Side-chain swaps in an antibody Fv designed against a YabP/YqfC family protein

The target is a YabP/YqfC family sporulation protein from Eubacteriales.

Target (residues cited without a prefix): MTQVHFYDQTCVHVDGYRQIVSFDTTQVLLRCKKNMLVIEGNALRIASFDEAEITVRGDIAAVRWKVEEAEKHA

Starting Fv (heavy chain H: and light chain L:, each numbered sequentially): VH: EVQLVESGGGLMRPGGSLKLSCAASGFTFSKYAMSWVRQTPEKRLEWVAYIINMGDIAYYADTEKGRFTISRDNAKNTLYLQLSSLKIEDTAMYYCVRVLFEFEFNLYWGQGTSVTVSS VL: DIKMTQSPSSMYASLGERVTFTCKASQDVDDEVSWFQQRPGKSPKTLIYRASNLADGVPSRFSGSGSGQDYSLTISSLEYEDMGVYFCLQYDLFPFTFGGGTKLELK

Backbone model:
């Protein structure tokens, strides 16, 4: 089970992720069970991580599940 | 068009070292995780290593136990695999692979570079 | 490591036949399974991801199914261009591991 905790607007802690897929200063992309979790913001950095938990710091704007776009077939 | 072109393979003796390269074009290299996957002469596919887009986190399969190092140079759009302490069992076609975990989990494969290790 | 077992290692089938490939994981991989086609002399190509989703550009005669430890790939009506080796892959837990492949040949 994936859990996401916000600590003010500067820190997000994720428990229950599978792999770090990518990151840069505006986006951290995590593979979770059956879903992708997107952490969006500015000046993002990975403060710590292990096999199951990750802490991201910076100016946190949003955390969302990545969904398949409805217009793909157009 | 996405292109991945491997090079650096060859014929080696056991105990040798070799550095494979993969030149990437047709996409924003620094946005993607990358991998090396090898295919043995028996046609078995084996995942070797995985590296995230920024290059500072890498994952390795057990079979290579510290003998191989994956790295990338995002300024040169190039992925690397350093092979050390080569064994006959390392004989394979080595593929550079772009990894996409999003909704379609898609692997884009290069053409491969051949590594042969024999006495 | 998670072992992926494909049986049989080779199959013969006729054009127009329905063909089904199977893959068994050593533990529940929660639908994180992909299927690949490798034509003779070519690199592998993705057919199916997340057990049942068709990759872009793949003909609709291909479909995937399964859950837990048991997964399958079906070609509803075999065409000449479908000859090659078919691999399953789990990507639930690193190291990601492939099945041994099933070679498909025409009768």
């Amino acid at each position: 089970m994936t859990q996401v905790h916000f600590y003010d607007q500067t820190c997000v802690h994720v428990d229950g992720y599978r792999q770090i897929v990518s990151f840069d200063t505006t986006q951290v992309l995590l593979r979770c069970k059956k879903n992708m979790l997107v952490i969006e913001g500015n000046a993002l950095r990975i403060a710590s991580f292990d096999e199951a938990e990750i802490t991201v710091r910076g100016d946190i704007a949003a955390v969302r599940w990545k969904v398949e776009e409805a217009e793909k077939h157009a | 068009e996405v292109q991945l072109v491997e090079s650096g393979g060859g014929l080696m003796r056991p105990g040798g070292s070799l550095k494979l390269s993969c030149a990437a074009s047709g996409f924003t290299f620094s946005k993607y995780a990358m991998s090396w996957v090898r295919q043995t002469p028996e046609k078995r596919l084996e995942w070797v290593a995985y590296i995230i887009n920024m290059g500072d986190i890498a994952y390795y399969a057990d079979t290579e136990k510290g003998r191989f190092t994956i790295s990338r140079d995002n300024a040169k759009n190039t992925l690397y695999l350093q092979l050390s302490s080569l064994k006959i069992e390392d004989t394979a076609m080595y593929y550079c692979v772009r990894v996409l975990f999003e909704f379609e989990f898609n692997l884009y494969w290069g053409q491969g570079t051949s590594v042969t290790v024999s006495s | 490591d998670i072992k992926m077992t494909q049986s049989p290692s080779s199959m013969y089938a006729s054009l127009g036949e329905r063909v089904t490939f199977t893959c068994k994981a050593s533990q529940d991989v929660d639908d994180e399974v992909s299927w690949f086609q490798q034509r003779p002399g070519k690199s592998p190509k993705t057919l199916i991801y997340r057990a049942s989703n068709l990759a872009d550009g793949v003909p609709s005669r291909f479909s995937g199914s399964g859950s837990g430890q048991d997964y399958s790939l079906t070609i509803s009506s075999l065409e000449y261009e479908d000859m090659g080796v078919y691999f399953c892959l789990q990507y639930d837990l690193f190291p990601f591991t492939f099945g041994g492949g099933t070679k498909l040949e025409l009768k």

All structures and binding effects described here are computed, not measured.

The first design makes the swaps H:Ala33Asn and H:Phe103Tyr in the starting Fv, which serves as the reference until bettered. H:Ala33 grazes Val21, and H:Phe103 lies against Glu68 and Lys72. Once both are introduced, the Fv is predicted to bind more weakly, so neither is kept. No reliable pose emerges, leaving the cause unclear.

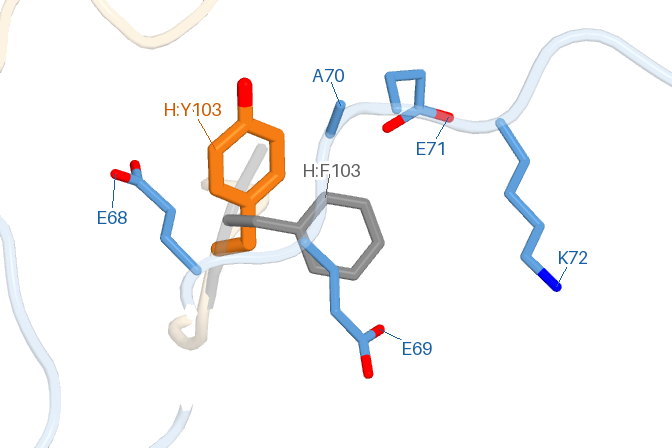
H:Phe103Tyr near Glu68 and Lys72, with the old side chain gray, the new one orange and target residues blue. The close-ups each come from a single predicted structure, whose polar contacts are dashed; some don't hold up in repeat predictions, and the text doesn't count them.

L:Arg50Trp and L:Asp92Phe replace an arginine with no stable contact and an aspartate that pairs with Arg18 and hydrogen-bonds to Arg31 through its backbone. Binding is expected to stay level with the reference, which stands. L:Trp50 meets Lys34 and L:Phe92 rests on Arg18. New salt bridges from L:Asp30 and L:Glu32 to Arg18 may compensate for the lost one.

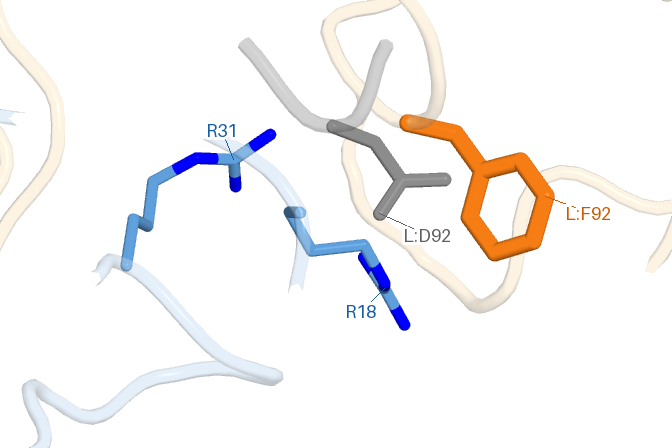
L:Asp92Phe beside Arg18 and Arg31.

L:Glu32Gln removes a charge paired with Arg31, while L:Phe96Tyr adds a hydroxyl to a ring touching Gln19. In the prediction, this design performs like the reference and is set aside. L:Gln32 only brushes Arg31 and Lys33, whereas L:Tyr96 hydrogen-bonds to Gln19 and Arg31, so a loss and a gain may cancel.

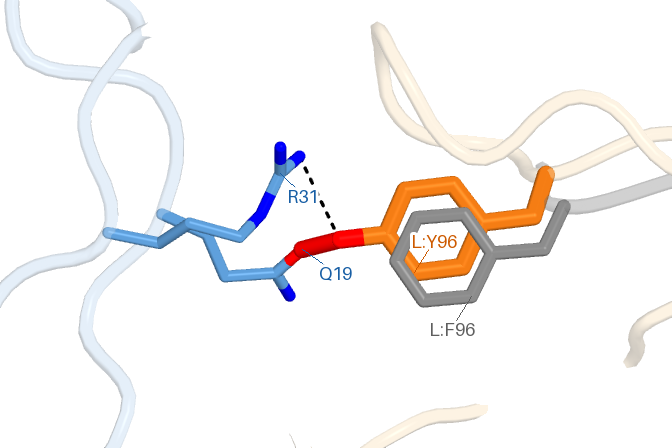
L:Phe96Tyr beside Gln19 and Arg31.

H:Asp56Tyr and H:Phe101Val alter an aspartate grazing Phe23 and a ring covering Val21 and Arg31. Set against the reference, the variant is modelled as an equivalent binder and is not retained. H:Tyr56 packs against Phe23, perhaps offsetting the smaller H:Val101, which holds Arg31 but loses Val21.

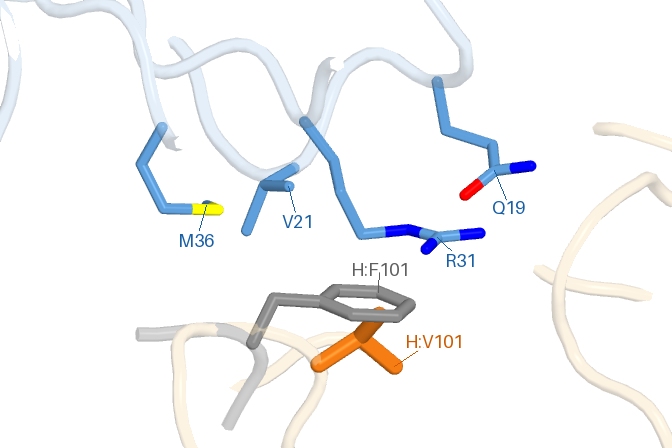
H:Phe101Val near Val21 and Arg31.

H:Met54Ser and H:Glu104Asp shorten a methionine that skims Phe23 and a glutamate with no lasting contact. With these swaps, the Fv is predicted to bind more tightly and becomes the reference. H:Ser54 settles against Phe23, and H:Phe101 and H:Phe103 gain contacts with Gln19 and Met36, respectively, though H:Asp104 finds no steady partner. Shorter side chains may let the loops seat more closely, but neither swap can be credited alone.

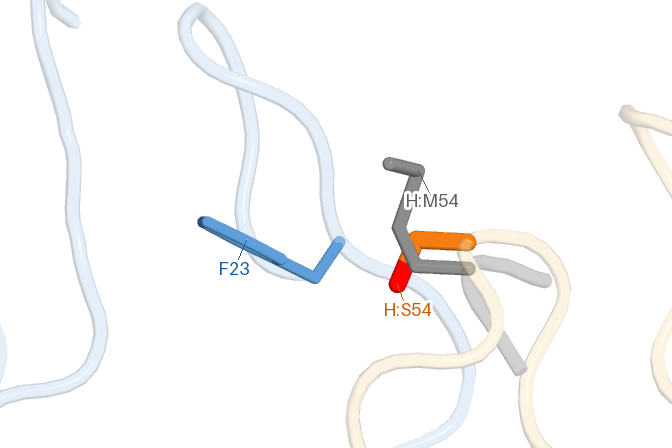
H:Met54Ser beside Phe23.

H:Glu102Gly deletes a side chain that touches Leu29 and pairs with Lys66, while L:Phe94Gln replaces a ring just reaching Gln19. Binding is expected to remain about level, and the reference is unchanged. H:Gly102 makes only glancing contacts, but L:Gln94 hydrogen-bonds to Gln19 and L:Asp92 gains a salt bridge with Arg31, possibly balancing the loss.

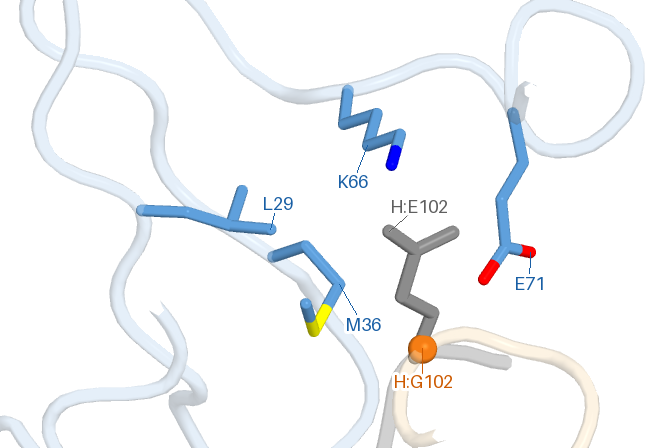
H:Glu102Gly near Leu29, Met36 and Lys66.

The next design combines H:Ile57Ala, at a residue contacting Ile20 and Phe49, with L:Phe96Tyr, at the ring on Gln19. It outperforms the reference in the prediction, and both swaps are carried forward. H:Ala57 keeps Phe49, and L:Tyr96 again bonds to Gln19 and Arg31. H:Tyr50 gains a hydrogen bond to the Ile20 backbone, and H:Tyr59 one to Tyr17. Less bulk and an added hydroxyl may together support this polar network.

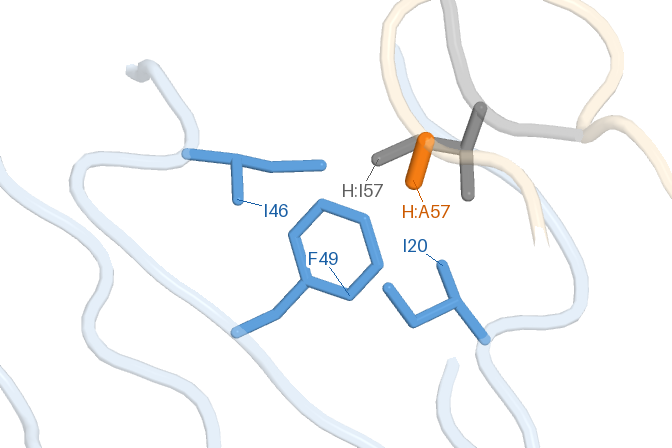
H:Ile57Ala near Ile20, Ile46 and Phe49.

H:Tyr50Lys replaces the ring that lies on Gln19 and bonds to the Ile20 backbone, and L:Asp31Ile changes a residue without steady contacts. Against the reference, this is a much weaker predicted binder and is dropped. H:Lys50 hydrogen-bonds to Gln19 but loses the backbone link, while H:Tyr59 leaves Tyr17, Ile20 and Phe49. A flexible cation may substitute poorly for a rigid ring along this target strand.

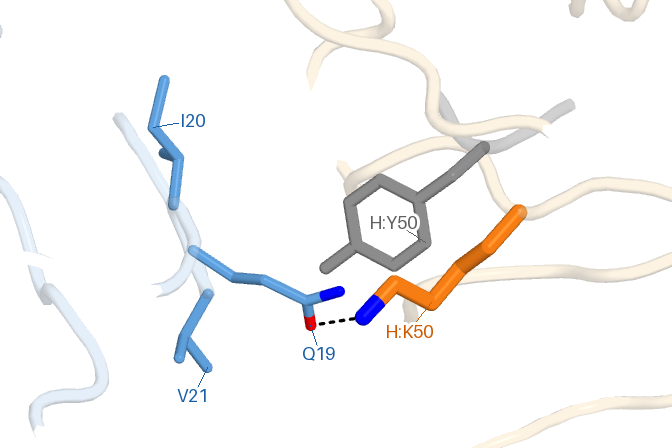
H:Tyr50Lys beside Gln19, Ile20 and Val21.

H:Ile52Met and L:Tyr91Gln change an isoleucine resting on Ile20 and a tyrosine whose backbone bonds to Arg31. Once they are introduced, modelled binding becomes far weaker, and the reference stands. H:Met52 reaches Ile20, Phe23 and Ile46, and L:Gln91 preserves the backbone bond. H:Tyr50 and H:Phe101 stop packing against Gln19, but the contacts do not readily explain so large a decline.

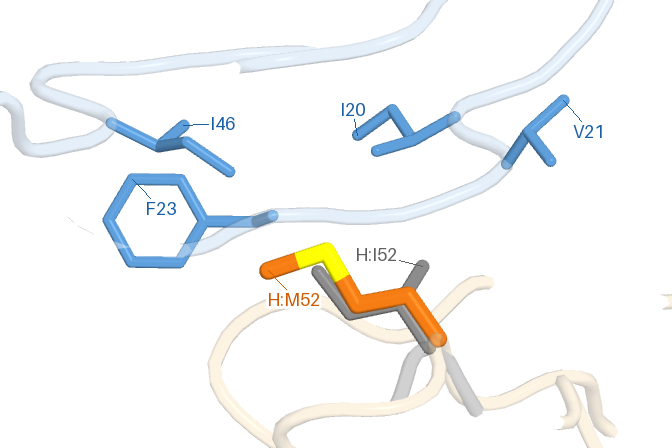
H:Ile52Met among Ile20, Phe23 and Ile46.

H:Tyr50Asp, H:Tyr59Met and H:Phe101Asn replace three rings around Gln19, which between them also contact Tyr17, Ile20, Val21, Phe49 and Glu51. Binding is expected to fall sharply relative to the reference, and the swaps are discarded. H:Asp50 has no stable partner, H:Met59 keeps only Glu51, and H:Asn101 grazes Val21. The combined loss of aromatic packing and tyrosine hydrogen bonds is the likely cause.

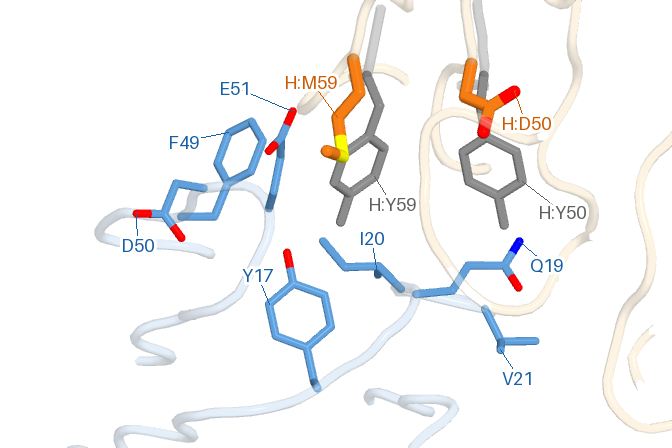
H:Tyr59Met and H:Tyr50Asp near Tyr17, Gln19, Ile20, Phe49 and Glu51.

H:Phe101Glu, H:Glu102Gly and H:Asn106Thr all fall in CDR-H3. The phenylalanine contacts Gln19 and Val21, the glutamate touches Leu29 and Met36 and pairs with Lys66, and the asparagine has no steady partner. This design is predicted to outperform the reference and replaces it. H:Glu101 retains the ring's contacts and adds a salt bridge to Arg31. H:Gly102 touches little, and H:Phe103 shifts from Lys66 and Val67 to Lys34 and Asn35. Moving the acid toward Arg31 plausibly helps, with glycine letting the loop adjust, although no swap is isolated.

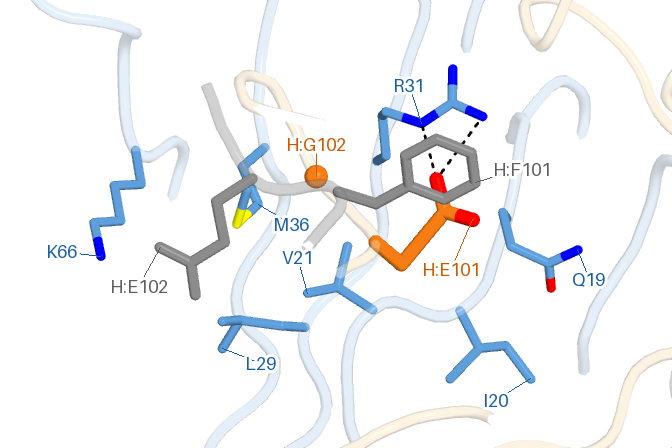
H:Phe101Glu and H:Glu102Gly near Gln19, Val21, Arg31 and Lys66.

L:Asp92Arg reverses the charge paired with Arg18, and L:Phe94Asn replaces a ring brushing Gln19 and Glu51. Compared with the reference, the variant is computed to be a far weaker binder and is rejected. L:Asn94 hydrogen-bonds to Gln19, but L:Arg92 loses the backbone bond to Arg31 and sits against Arg18, where like charges probably repel.

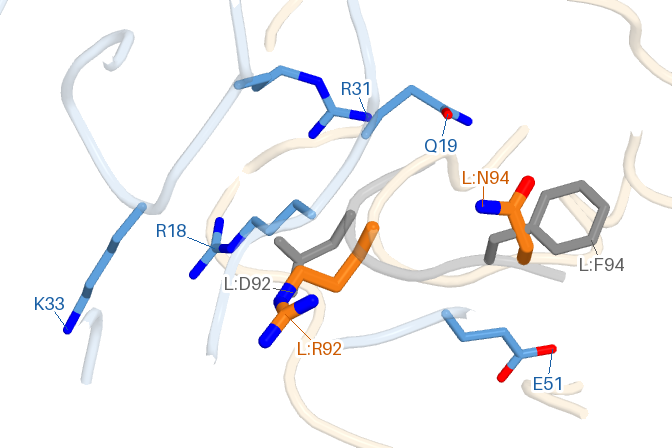
L:Asp92Arg and L:Phe94Asn near Arg18, Gln19 and Arg31.

H:Ala57Leu, H:Glu101Leu and H:Phe103Pro change the alanine on Phe49, the acid paired with Arg31, and the ring contacting Lys34, Asn35, Met36 and Glu68. With all three introduced, predicted binding becomes much weaker, and none is kept. The complex cannot be placed with confidence, so crowding, a lost salt bridge and a proline-distorted loop remain only possibilities.

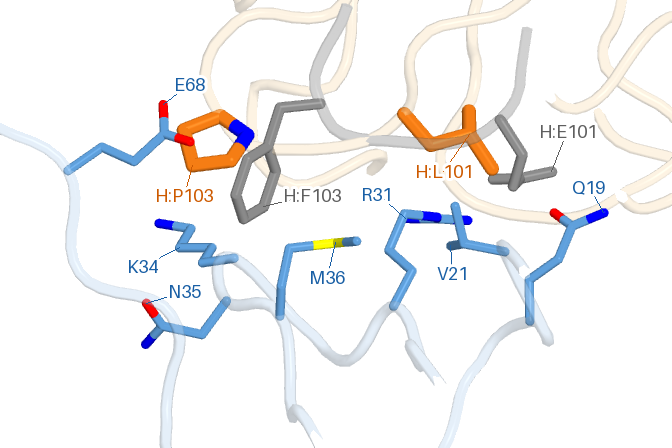
H:Phe103Pro and H:Glu101Leu near Arg31, Lys34, Met36 and Glu68.

L:Asp30Asn neutralizes a residue touching Lys33 and paired with Lys34, while L:Tyr96Trp replaces a hydrogen-bonding partner of Arg31. Binding is expected to drop steeply, leaving the reference in place. L:Asn30 bonds to the Lys33 backbone, and L:Trp96 makes no lasting contact. Losing two polar links to basic side chains probably contributes, as may the departure of H:Tyr59 from Tyr17 and Phe49.

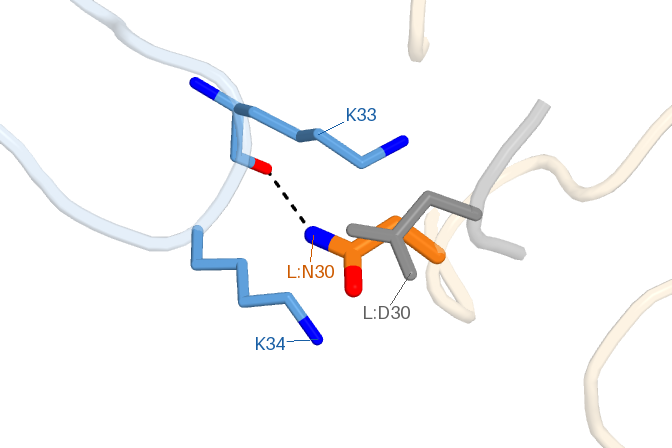
L:Asp30Asn beside Lys33 and Lys34.

H:Ile52Met, at a residue now touching Ile20 and Phe23, is combined with L:Asp92Gln, at the partner of Arg18 and Arg31. The design greatly underperforms the reference in the prediction and is dropped. No trustworthy pose is available to explain this. Both designs containing H:Met52 fare poorly, hinting that branched isoleucine fits better, but each carries a second swap.

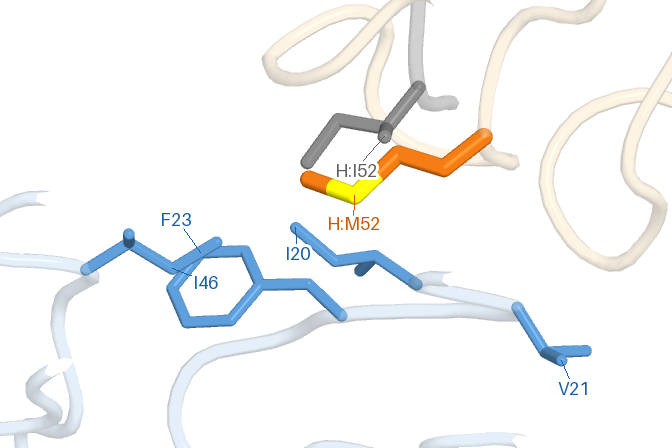
H:Ile52Met near Ile20, Val21 and Phe23.

H:Ser30Asn and L:Glu32Gln alter a serine without stable contacts and a glutamate that now only grazes Arg31. Set against the reference, the variant is a much weaker modelled binder and is not adopted. Neither position changes its contacts, although H:Tyr50 and H:Tyr59 withdraw from Gln19. The acid may matter through longer-range attraction to this basic patch.

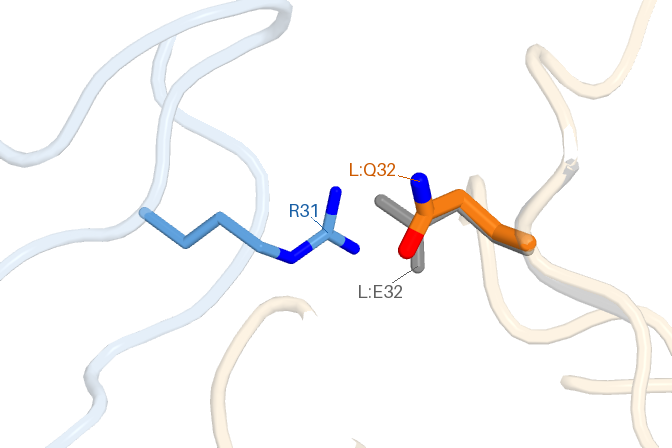
L:Glu32Gln beside Arg31.

H:Asp56Val, at a residue lying on Phe23, accompanies L:Glu32Gln at the fringe of Arg31. Once these are introduced, the Fv is predicted to bind far more weakly, and the reference stands. Both positions keep their contacts, but the hydrogen bonds from H:Tyr59 to Gln19 and from the L:Asp92 backbone to Arg31 disappear. Suspicion again falls on L:Gln32, whose cost may earlier have been masked by its pairing with L:Phe96Tyr.

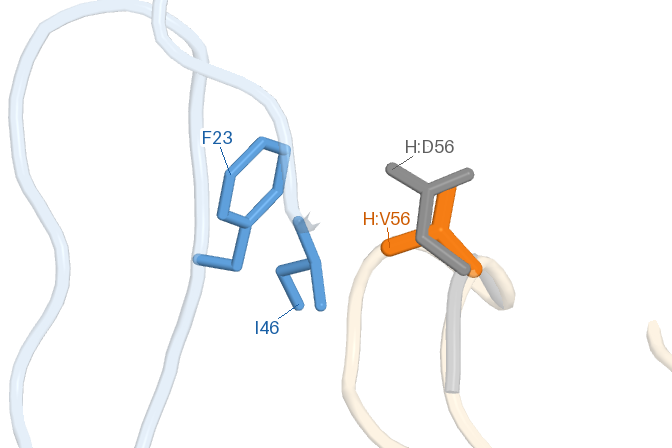
H:Asp56Val near Phe23 and Ile46.

The best design carries H:Met54Ser, H:Ile57Ala, H:Phe101Glu, H:Glu102Gly, H:Glu104Asp, H:Asn106Thr and L:Phe96Tyr. It is predicted to bind far better than the starting Fv, with moderate confidence in the modelled interface.

Final Fv: VH: EVQLVESGGGLMRPGGSLKLSCAASGFTFSKYAMSWVRQTPEKRLEWVAYIINSGDAAYYADTEKGRFTISRDNAKNTLYLQLSSLKIEDTAMYYCVRVLEGFDFTLYWGQGTSVTVSS VL: DIKMTQSPSSMYASLGERVTFTCKASQDVDDEVSWFQQRPGKSPKTLIYRASNLADGVPSRFSGSGSGQDYSLTISSLEYEDMGVYFCLQYDLFPYTFGGGTKLELK

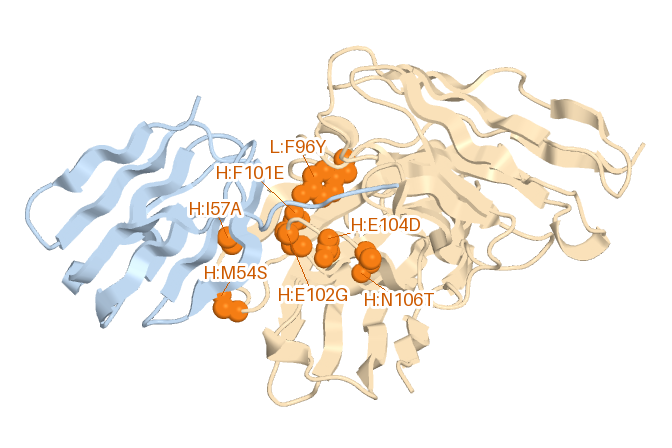
The final complex, with the target pale blue, the Fv pale orange and side chains that differ from the start as orange spheres.

The predictions favor a binder that packs along the target from Gln19 to Phe23 and offers acids to the neighboring basic residues. The packing relies on tyrosines at H:50 and H:59 around Gln19, isoleucine at H:52 against Ile20 and Phe23, and H:Asn53, never varied, which bonds to the Phe23 backbone. Small residues at H:54 and H:57 accompany improvements, and H:Phe103 covers Lys34 to Met36. The favored acids are H:Glu101 and L:Glu32 near Arg31, L:Asp92 at Arg18 and L:Asp30 at Lys34, with L:Tyr96 adding a hydrogen bond to Arg31.

The predictions disfavor a positive charge facing Arg18, neutralizing these acids without compensation, and replacing the two heavy-chain tyrosines. Methionine at H:52, proline at H:103 and tryptophan at L:96 also appear only in designs predicted to bind much more weakly. Because every design combines swaps, each single-position preference remains an inference.